Substitutions in a nanobody against YoeB

The starting design is a nanobody modelled against the putative mRNA interferase YoeB from Pseudomonadota. None of these binders has been made or assayed; structures and binding outcomes alike are computed.

Target sequence: MNLLWTQDAWEEYLYWQKTDKRVVKKINALIKDAARSPFKGLGKPEPLKENLSGWWSRHITGEHRLVYRVQGEDGDRVLTVAQCRYHY

Starting design: QVQLQESGGGLVQAGGSLRLSCTTSGFIFGLYPLSWFRQAPGEEREFVGEIKAGDGSTRYADSVKGRFTISRDNAKNTFYLQMNSLKTEDTAVYYCARLRFYNGRYRLEDYDPWGQGTQVTVSS

The two are predicted to dock like this:
């Protein structure tokens, strides 16, 4: 499965790498778990609604959420991270 | 590249109406709050109103409450400022901006990006 970051999500990830490595470890664990099991598992996965339909959210810590989407079919699936700091 | 662009400004008589548009690209529409600001000559940028991420709830500066309404069209990645009952005091350059970093208060440096602005002139 390929991993894609929006520009915003990548900048948020770099922010965490500079400021809090515990949050980085949690994000990494959530991405790994979401790649294995997109709709169940760590961080209380829930689908987003309305204009964000198709996106999913998992809790990172406190007020922060991982917003992601898995698209494509076998062998060509892409996990896209759209947000990993604050929440929608 | 994340971009915001305003349109719809112009000259209008007092008591009239005008609708501004802010077209967005380069980010997931609805994941970040979006705001309107305005700046009259010689003054600082002033908050006008905001549409929140997620549920799309709105809030307004006291000076425009009941006259201005913010809405969005998710299919077009665009949000709007409907300005009714316009006054000469509403004359300004209007900007749309995205709130990038909310840390318990609203500061101009926490918005990124900003649009280039559209002039609204209200004649008496």
């Amino acid at each position: 499965m390929n991993l894609l970051w929006t520009q915003d999500a990548w900048e948020e990830y770099l922010y965490w790498q500079k400021t809090d490595k515990r949050v980085v470890k949690k994000i990494n664990a959530l991405i790994k778990d979401a790649a294995r099991s997109p709709f169940k598992g760590l961080g209380k996965p829930e689908p987003l609604k309305e204009n964000l339909s198709g996106w999913w959210s998992r809790h990172i810590t406190g007020e922060h959420r991982l917003v992601y989407r898995v698209q494509g079919e076998d062998g060509d699936r892409v996990l896209t991270v759209a947000q990993c700091r604050y929440h929608y | 590249q994340v971009q915001l662009q305003e349109s719809g400004g112009g000259l209008v008589q007092a008591g009239g109406s005008l609708r501004l548009s802010c077209t967005t690209s380069g980010f997931i529409f609805g994941l970040y709050p979006l705001s309107w600001f305005r700046q009259a000559p010689g003054e600082e940028r002033e908050f006008v109103g905001e549409i929140k991420a997620g549920d799309g709830s709105t809030r307004y500066a006291d000076s425009v409450k009941g006259r201005f309404t913010i809405s969005r069209d998710n299919a077009k990645n665009t949000f709007y400022l409907q300005m009714n009952s316009l006054k000469t005091e509403d004359t300004a350059v209007y900007y749309c901006a995205r709130l990038r970093f909310y840390n318990g208060r609203y500061r101009l440096e926490d918005y990124d990006p900003w649009g280039q602005g559209t002039q609204v002139t209200v004649s008496s």

Numbering runs sequentially along each chain and follows no antibody scheme. In the binder's CDR1, Ile28 rests on target Trp55, Leu31 lies against target Val67, Ala82 and Gln83, and Tyr32 hydrogen-bonds to target Glu12. The binder's Phe29 backbone and framework Asn74 meet target Asn51, while Ala53 in CDR2 touches target Tyr88. In CDR3, Arg98 forms a salt bridge with target Asp8, Arg100 pairs with target Asp8, Glu11 and Glu12, and Phe101 leans on target Arg85.

Trial 1. Here Ile28Val + Phe101Tyr raises predicted binding. The shorter Val28 still reaches target Trp55, while the ring at 101, now bearing a hydroxyl, shifts from target Arg85 to Tyr86. Binder Arg100 also settles against target Glu12. Either substitution could be responsible, and both are carried forward in the parent, the best design so far.

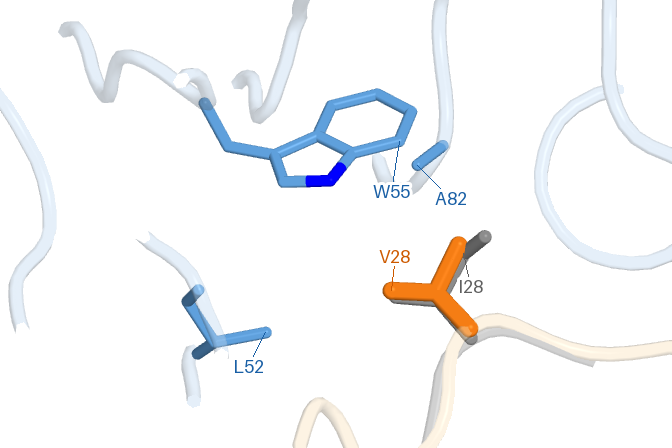
Ile28Val beside target Leu52, Trp55 and Ala82, with the old side chain gray, the new one orange and target residues blue. Here and below, any dashes link polar atoms that lie close in one sampled model; some don't hold up in repeat predictions, and the text doesn't count them.

Trial 2. Once Gly54Met is made, the modelled interaction stays about as in the parent. Glycine only grazes target Glu50, Asn51 and Leu52, whereas methionine lies against Leu48, Leu52 and Tyr88. The added hydrophobic contact brings no clear benefit, so the parent stays.

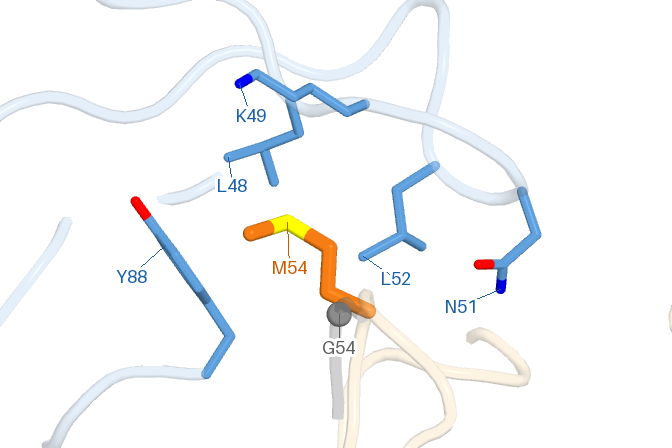
Gly54Met with target Leu48, Lys49, Asn51, Leu52 and Tyr88.

Trial 3. Against the target, the Arg100Phe form is predicted to perform worse than the parent. The salt bridges to target Asp8, Glu11 and Glu12 vanish, as does a hydrogen bond to the Asp8 backbone, and phenylalanine merely brushes target Tyr86. A neutral ring probably cannot replace a positive charge beside this acidic helix. Arg100 is kept.

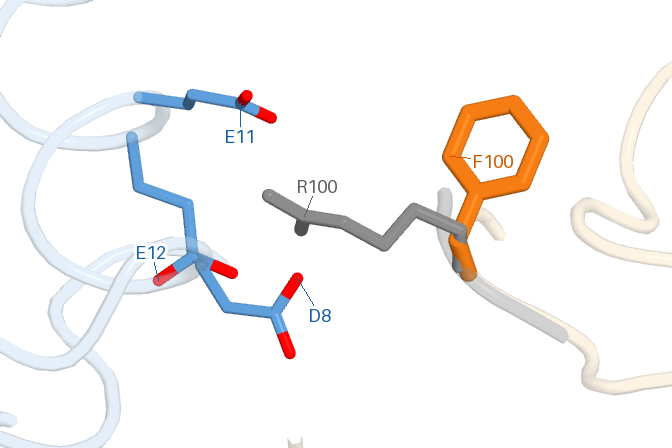
Arg100Phe with target Asp8, Glu11 and Glu12.

Trial 4. Swapped into the parent, Gly30Leu impairs computed binding. Leucine presses on target Asn51 and Leu52, which glycine hardly reaches, but binder Leu31 loses target Gln83, binder Tyr32 its bond to Glu12, and binder Ala53 its contact with Tyr88. The extra bulk seems to displace neighbouring contacts, and Gly30 stays.

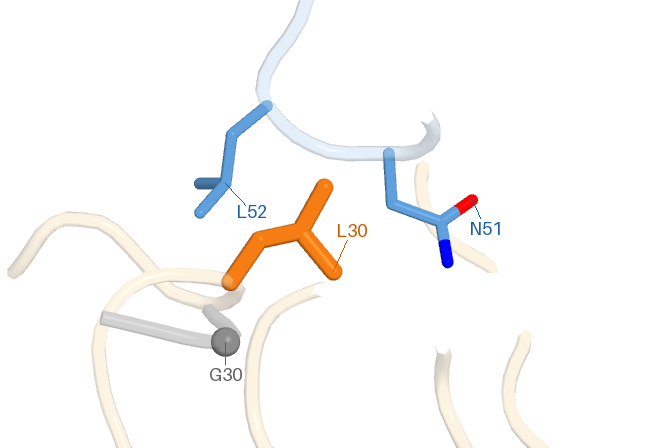
Gly30Leu with target Asn51 and Leu52.

Trial 5. Entry for Tyr106Asn; relative to the parent, predicted binding improves. Neither residue at this CDR3 position makes lasting contact with the target. Elsewhere, binder Tyr102 gains contact with target Tyr86 and binder Leu31 lets go of target Gln83. The effect may be indirect, through the shape of the loop. Asn106 joins the parent.

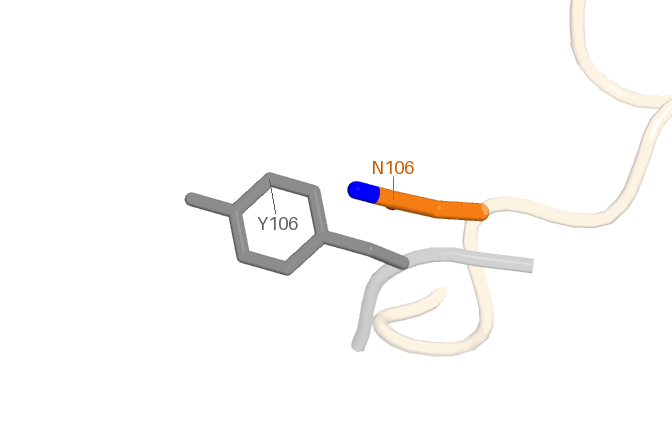
Tyr106Asn, with no target residue near enough to draw.

Trial 6. Here Leu31Trp + Arg98Tyr sharply lowers predicted binding, and the variant cannot be placed reliably on the target. In the parent, Leu31 nestles among target Leu52, Val67, Ala82 and Tyr88, and Arg98 pairs with target Asp8. Tryptophan may be too large, and tyrosine lacks the charge, but their effects cannot be separated. Neither is kept.

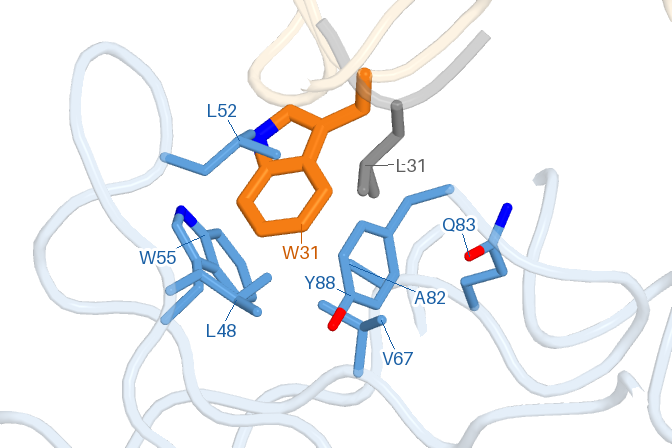
Leu31Trp laid onto the parent's pose, among target Leu48, Leu52, Trp55, Val67, Ala82, Gln83 and Tyr88.

Trial 7. Once Ala53Gly is made, the computed interaction is essentially preserved. Removing the methyl group gives up contact with target Tyr88 and leaves only a faint touch on Asn51, which suggests that the methyl contributes little. The parent keeps Ala53.

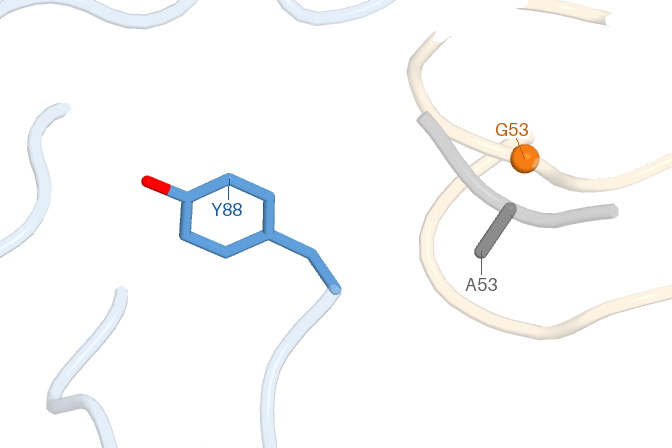
Ala53Gly with target Tyr88.

Trial 8. Against the target, the Leu31Ile + Arg100Tyr form is expected to perform far worse than the parent. Ile31, branched nearer the backbone, touches target Leu52 and Gln83 but loses Val67, Ala82 and Tyr88. Tyr100 offers a hydrogen bond to target Glu12 in place of arginine's salt bridges. Poorer hydrophobic fit and lost charge may both contribute, and the pair is dropped.

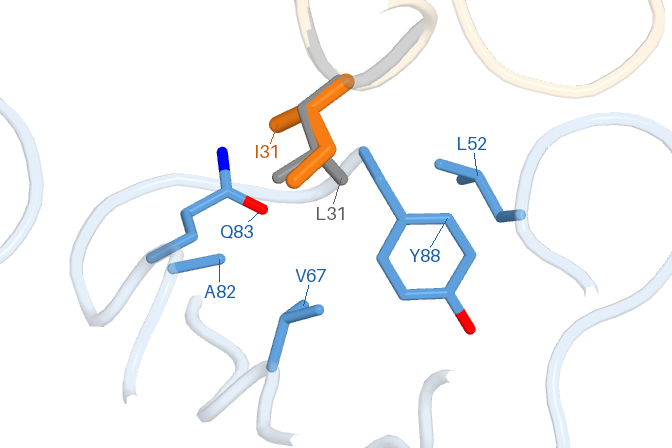
Leu31Ile with target Leu52, Val67, Ala82, Gln83 and Tyr88.

Trial 9. Swapped into the parent, Val28Ile + Gly30Ala weakens modelled binding. Ile28 stays on target Trp55, and Ala30 now meets target Asn51 and Leu52. Some contacts form elsewhere, but binder Phe29, Tyr32 and Ala53 lose their links to target Asn51, Glu12 and Tyr88, respectively. The resemblance to Gly30Leu suggests crowding at 30, though Ile28 may share the blame. The parent stands.

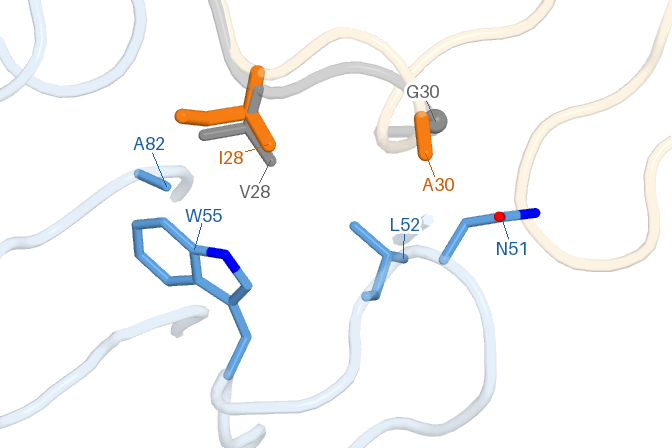
Val28Ile + Gly30Ala with target Asn51, Leu52, Trp55 and Ala82.

Trial 10. Entry for Pro33Ile; relative to the parent, computed binding improves. Position 33 has no persistent target contact before or after. Its neighbour Tyr32 moves its hydrogen bond from target Glu12 to Asp8, against which it no longer packs, and target Asn51 now bonds to binder Asn74 instead of the Phe29 backbone. Removing proline's backbone constraint may let CDR1 settle differently. Ile33 is carried forward.

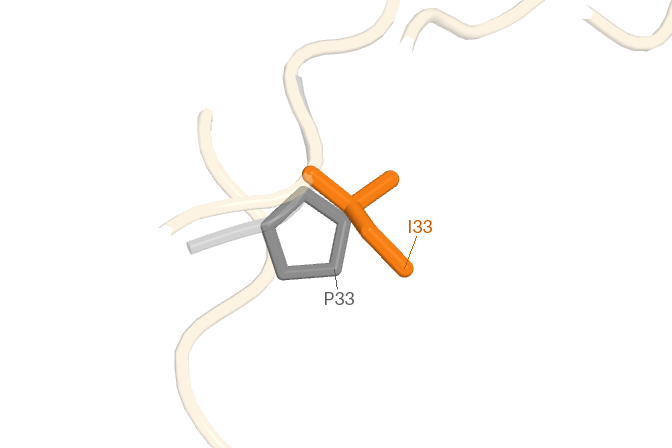
Pro33Ile, with no target residue close enough to show.

Trial 11. Here Arg100Ser + Tyr102Arg greatly lowers predicted binding. The short serine loses arginine's hold on target Asp8 and Glu12, and Arg102 only skims target Tyr86, where tyrosine lay against it. A positive charge at 102 apparently does not make up for the one removed at 100. Both are discarded.

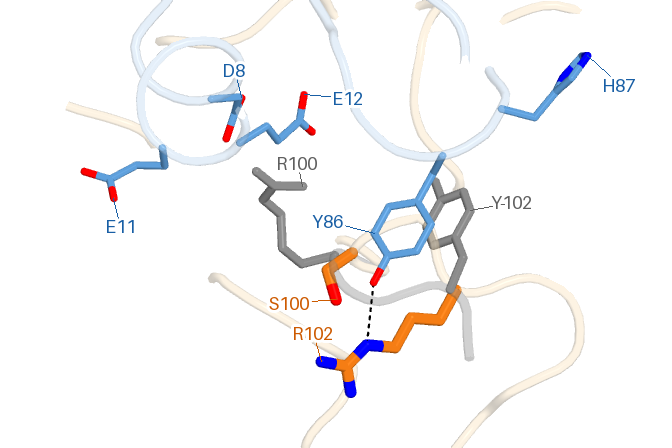
Arg100Ser + Tyr102Arg with target Asp8, Glu11, Glu12, Tyr86 and His87.

Trial 12. Once Tyr101Ser is made, the modelled interaction is undermined. In this parent Tyr101 only lightly touches target Arg85 and Tyr86, and serine still grazes Tyr86, so the contacts do not explain the loss well. Tyr101 stays.

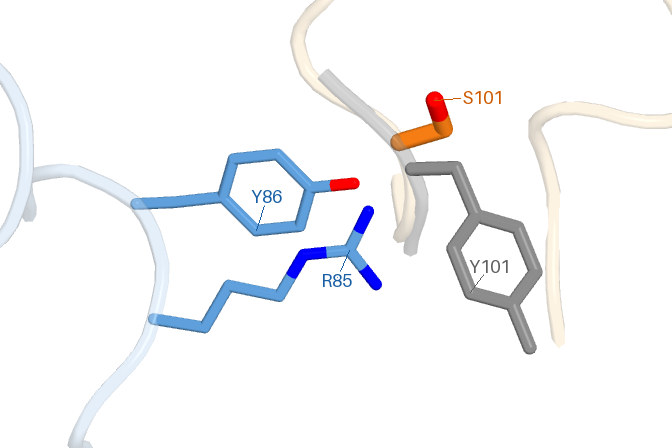
Tyr101Ser with target Arg85 and Tyr86.

Trial 13. Against the target, the Gly54Thr + Arg98Tyr form is predicted to perform far worse than the parent, and no dependable bound arrangement emerges. The parent's Gly54 backbone bonds to target Asn51, and its Arg98 pairs with target Asp8. Arg98Tyr also featured in trial 6, which casts suspicion on the lost salt bridge, but branched threonine could also strain CDR2. Neither is adopted.

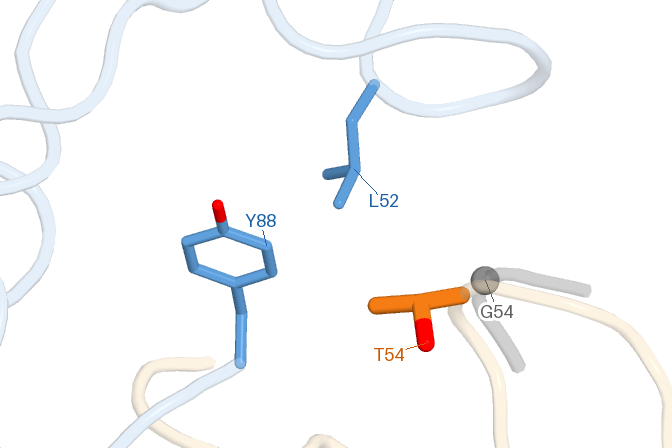
Gly54Thr laid onto the parent's pose, with target Leu52 and Tyr88.

Trial 14. Swapped into the parent, Arg100Phe + Tyr101Leu severely impairs computed binding and leaves the binder's placement uncertain. The pair removes the charge facing target Asp8 and Glu12, along with the ring near target Arg85 and Tyr86. Arg100Phe alone hurt an earlier parent, so it probably explains part of this loss. The parent is unchanged.

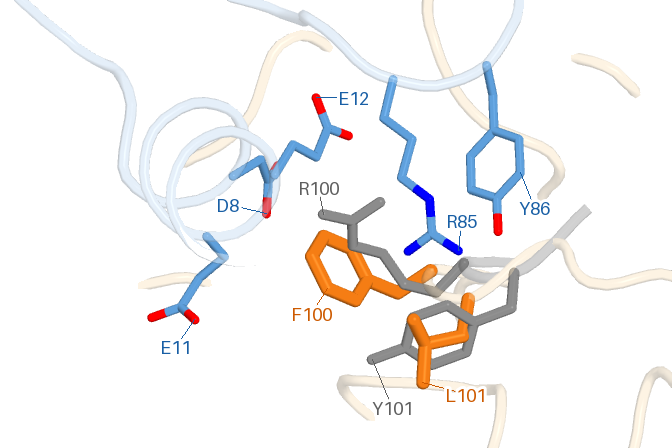
Arg100Phe + Tyr101Leu with target Asp8, Glu11, Glu12, Arg85 and Tyr86.

Trial 15. Entry for Leu31Asn + Arg100Leu; relative to the parent, predicted binding deteriorates steeply, with no trustworthy model of the complex. Judging from the parent, a polar amide would face the target's hydrophobic Leu52, Val67 and Ala82, and a hydrocarbon its acidic Asp8 and Glu12. Either mismatch could be costly, and both substitutions are set aside.

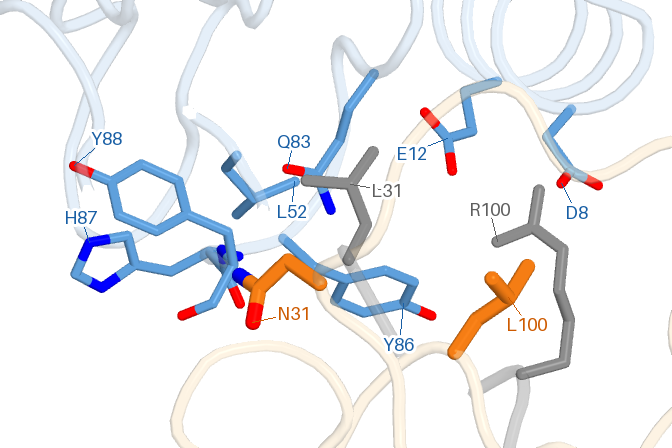
Leu31Asn + Arg100Leu laid onto the parent's pose, with target Asp8, Glu12, Leu52, Gln83, Tyr86, His87 and Tyr88.

Trial 16. Here Gly30Val lowers modelled binding by a wide margin. Valine presses against target Leu52, which glycine scarcely contacts, while binder Leu31 loses target Ala82 and binder Asn74 detaches from target Asn51. Again a side chain at 30 appears to cost more nearby than it gains. Glycine is retained.

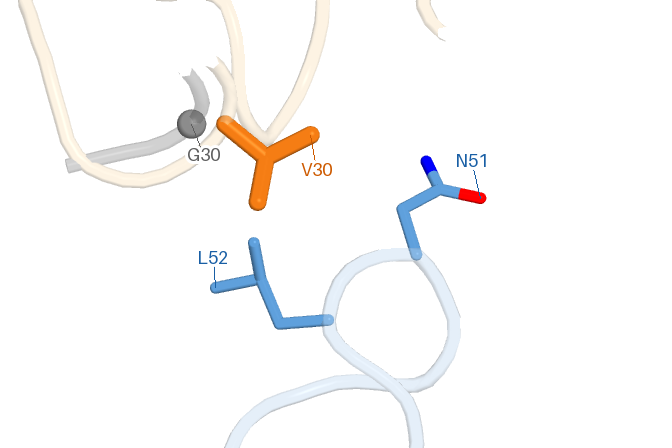
Gly30Val with target Asn51 and Leu52.

Trial 17. Once Phe27Tyr + Tyr101Met is made, the predicted interaction is badly undermined, and the variant has no reliable placement. In the parent, Phe27 only brushes target Asp8, as Tyr101 does target Arg85 and Tyr86. Such light contacts do not account for so large a loss. The pair is rejected.

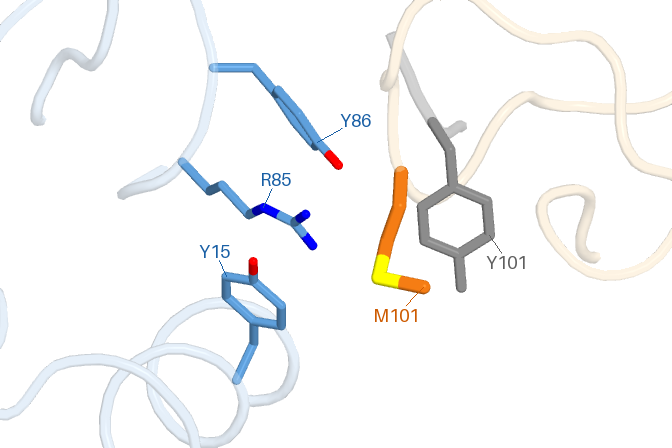
Tyr101Met with target Tyr15, Arg85 and Tyr86.

Trial 18. Against the target, the Val28Ile + Tyr101Ser form is expected to perform far worse than the parent. Ile28 still rests on target Trp55 and Ser101 grazes target Tyr86, but binder Arg100 loses its packing and backbone hydrogen bond with target Asp8. The drop exceeds that of Tyr101Ser alone, suggesting that valine suits position 28 better, at least alongside Ser101. The parent stays.

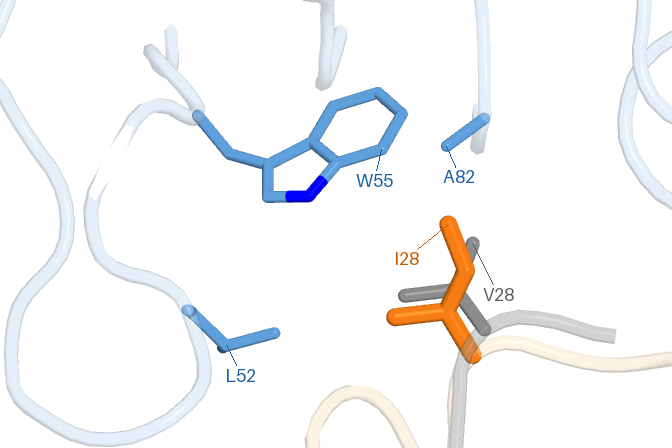
Val28Ile with target Leu52, Trp55 and Ala82.

Trial 19. Swapped into the parent, Tyr32Leu + Gly54Ser strongly impairs computed binding. Leucine has no hydroxyl to bond with target Asp8, and Ser54 gives up glycine's backbone bond to target Asn51. Binder Leu31 also loses target Val67, and binder Arg100 its bond to the Asp8 backbone. The disruption cannot be assigned to either substitution, and neither is kept.

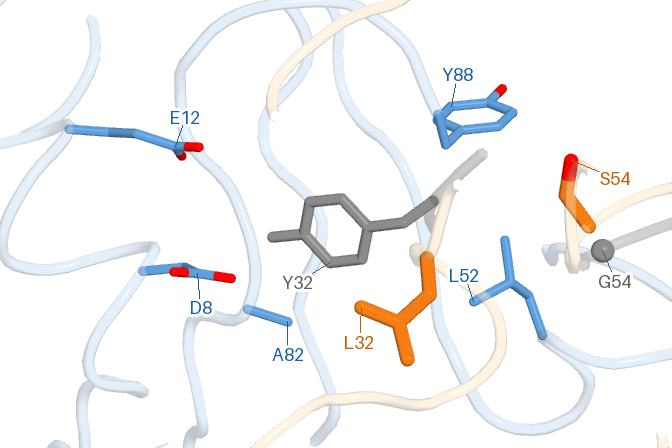
Tyr32Leu + Gly54Ser with target Asp8, Glu12, Leu52, Ala82 and Tyr88.

The best design overall comes from trial 10. It carries Ile28Val + Pro33Ile + Phe101Tyr + Tyr106Asn and is predicted to bind far better than the start, with a confidently modelled interface.

Final design: QVQLQESGGGLVQAGGSLRLSCTTSGFVFGLYILSWFRQAPGEEREFVGEIKAGDGSTRYADSVKGRFTISRDNAKNTFYLQMNSLKTEDTAVYYCARLRYYNGRNRLEDYDPWGQGTQVTVSS

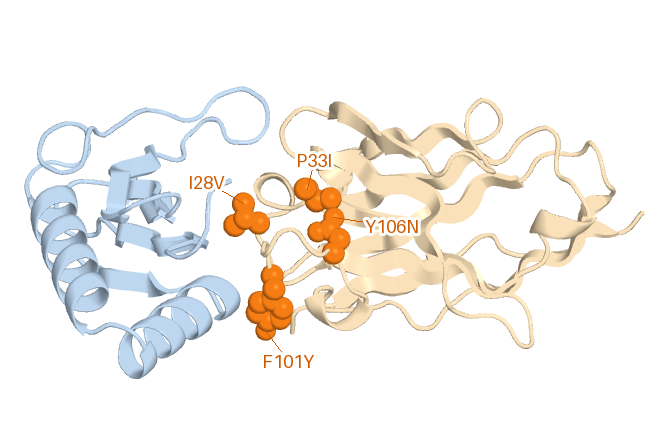
The whole final complex, with the target pale blue, the binder pale orange and side chains that differ from the start as orange spheres.

For this target, the predictions favor positive charge against the acidic helix: binder Arg100 facing target Asp8 and Glu12, and probably binder Arg98 facing Asp8, although it was never changed alone. They favor moderately sized hydrophobic side chains in CDR1, with Val28 on target Trp55 and Leu31 among target Leu52, Val67, Ala82 and Tyr88. Hydrogen bonds from binder Tyr32 to target Asp8, and from binder Gly54 and Asn74 to target Asn51, accompany these, as do binder Tyr101 and Tyr102 near target Tyr86. Binder Ile33 and Asn106 are favored without steady contacts of their own, perhaps through loop shape.

The predictions argue against a side chain at binder position 30, a neutral residue at 100 and serine at 101. Less certainly, since these came only in pairs, they disfavor replacing binder Leu31, Tyr32 or Arg98. Extra contact is not enough in itself: methionine at 54 brings no predicted gain, and bulk at 30 appears to unsettle the contacts around it.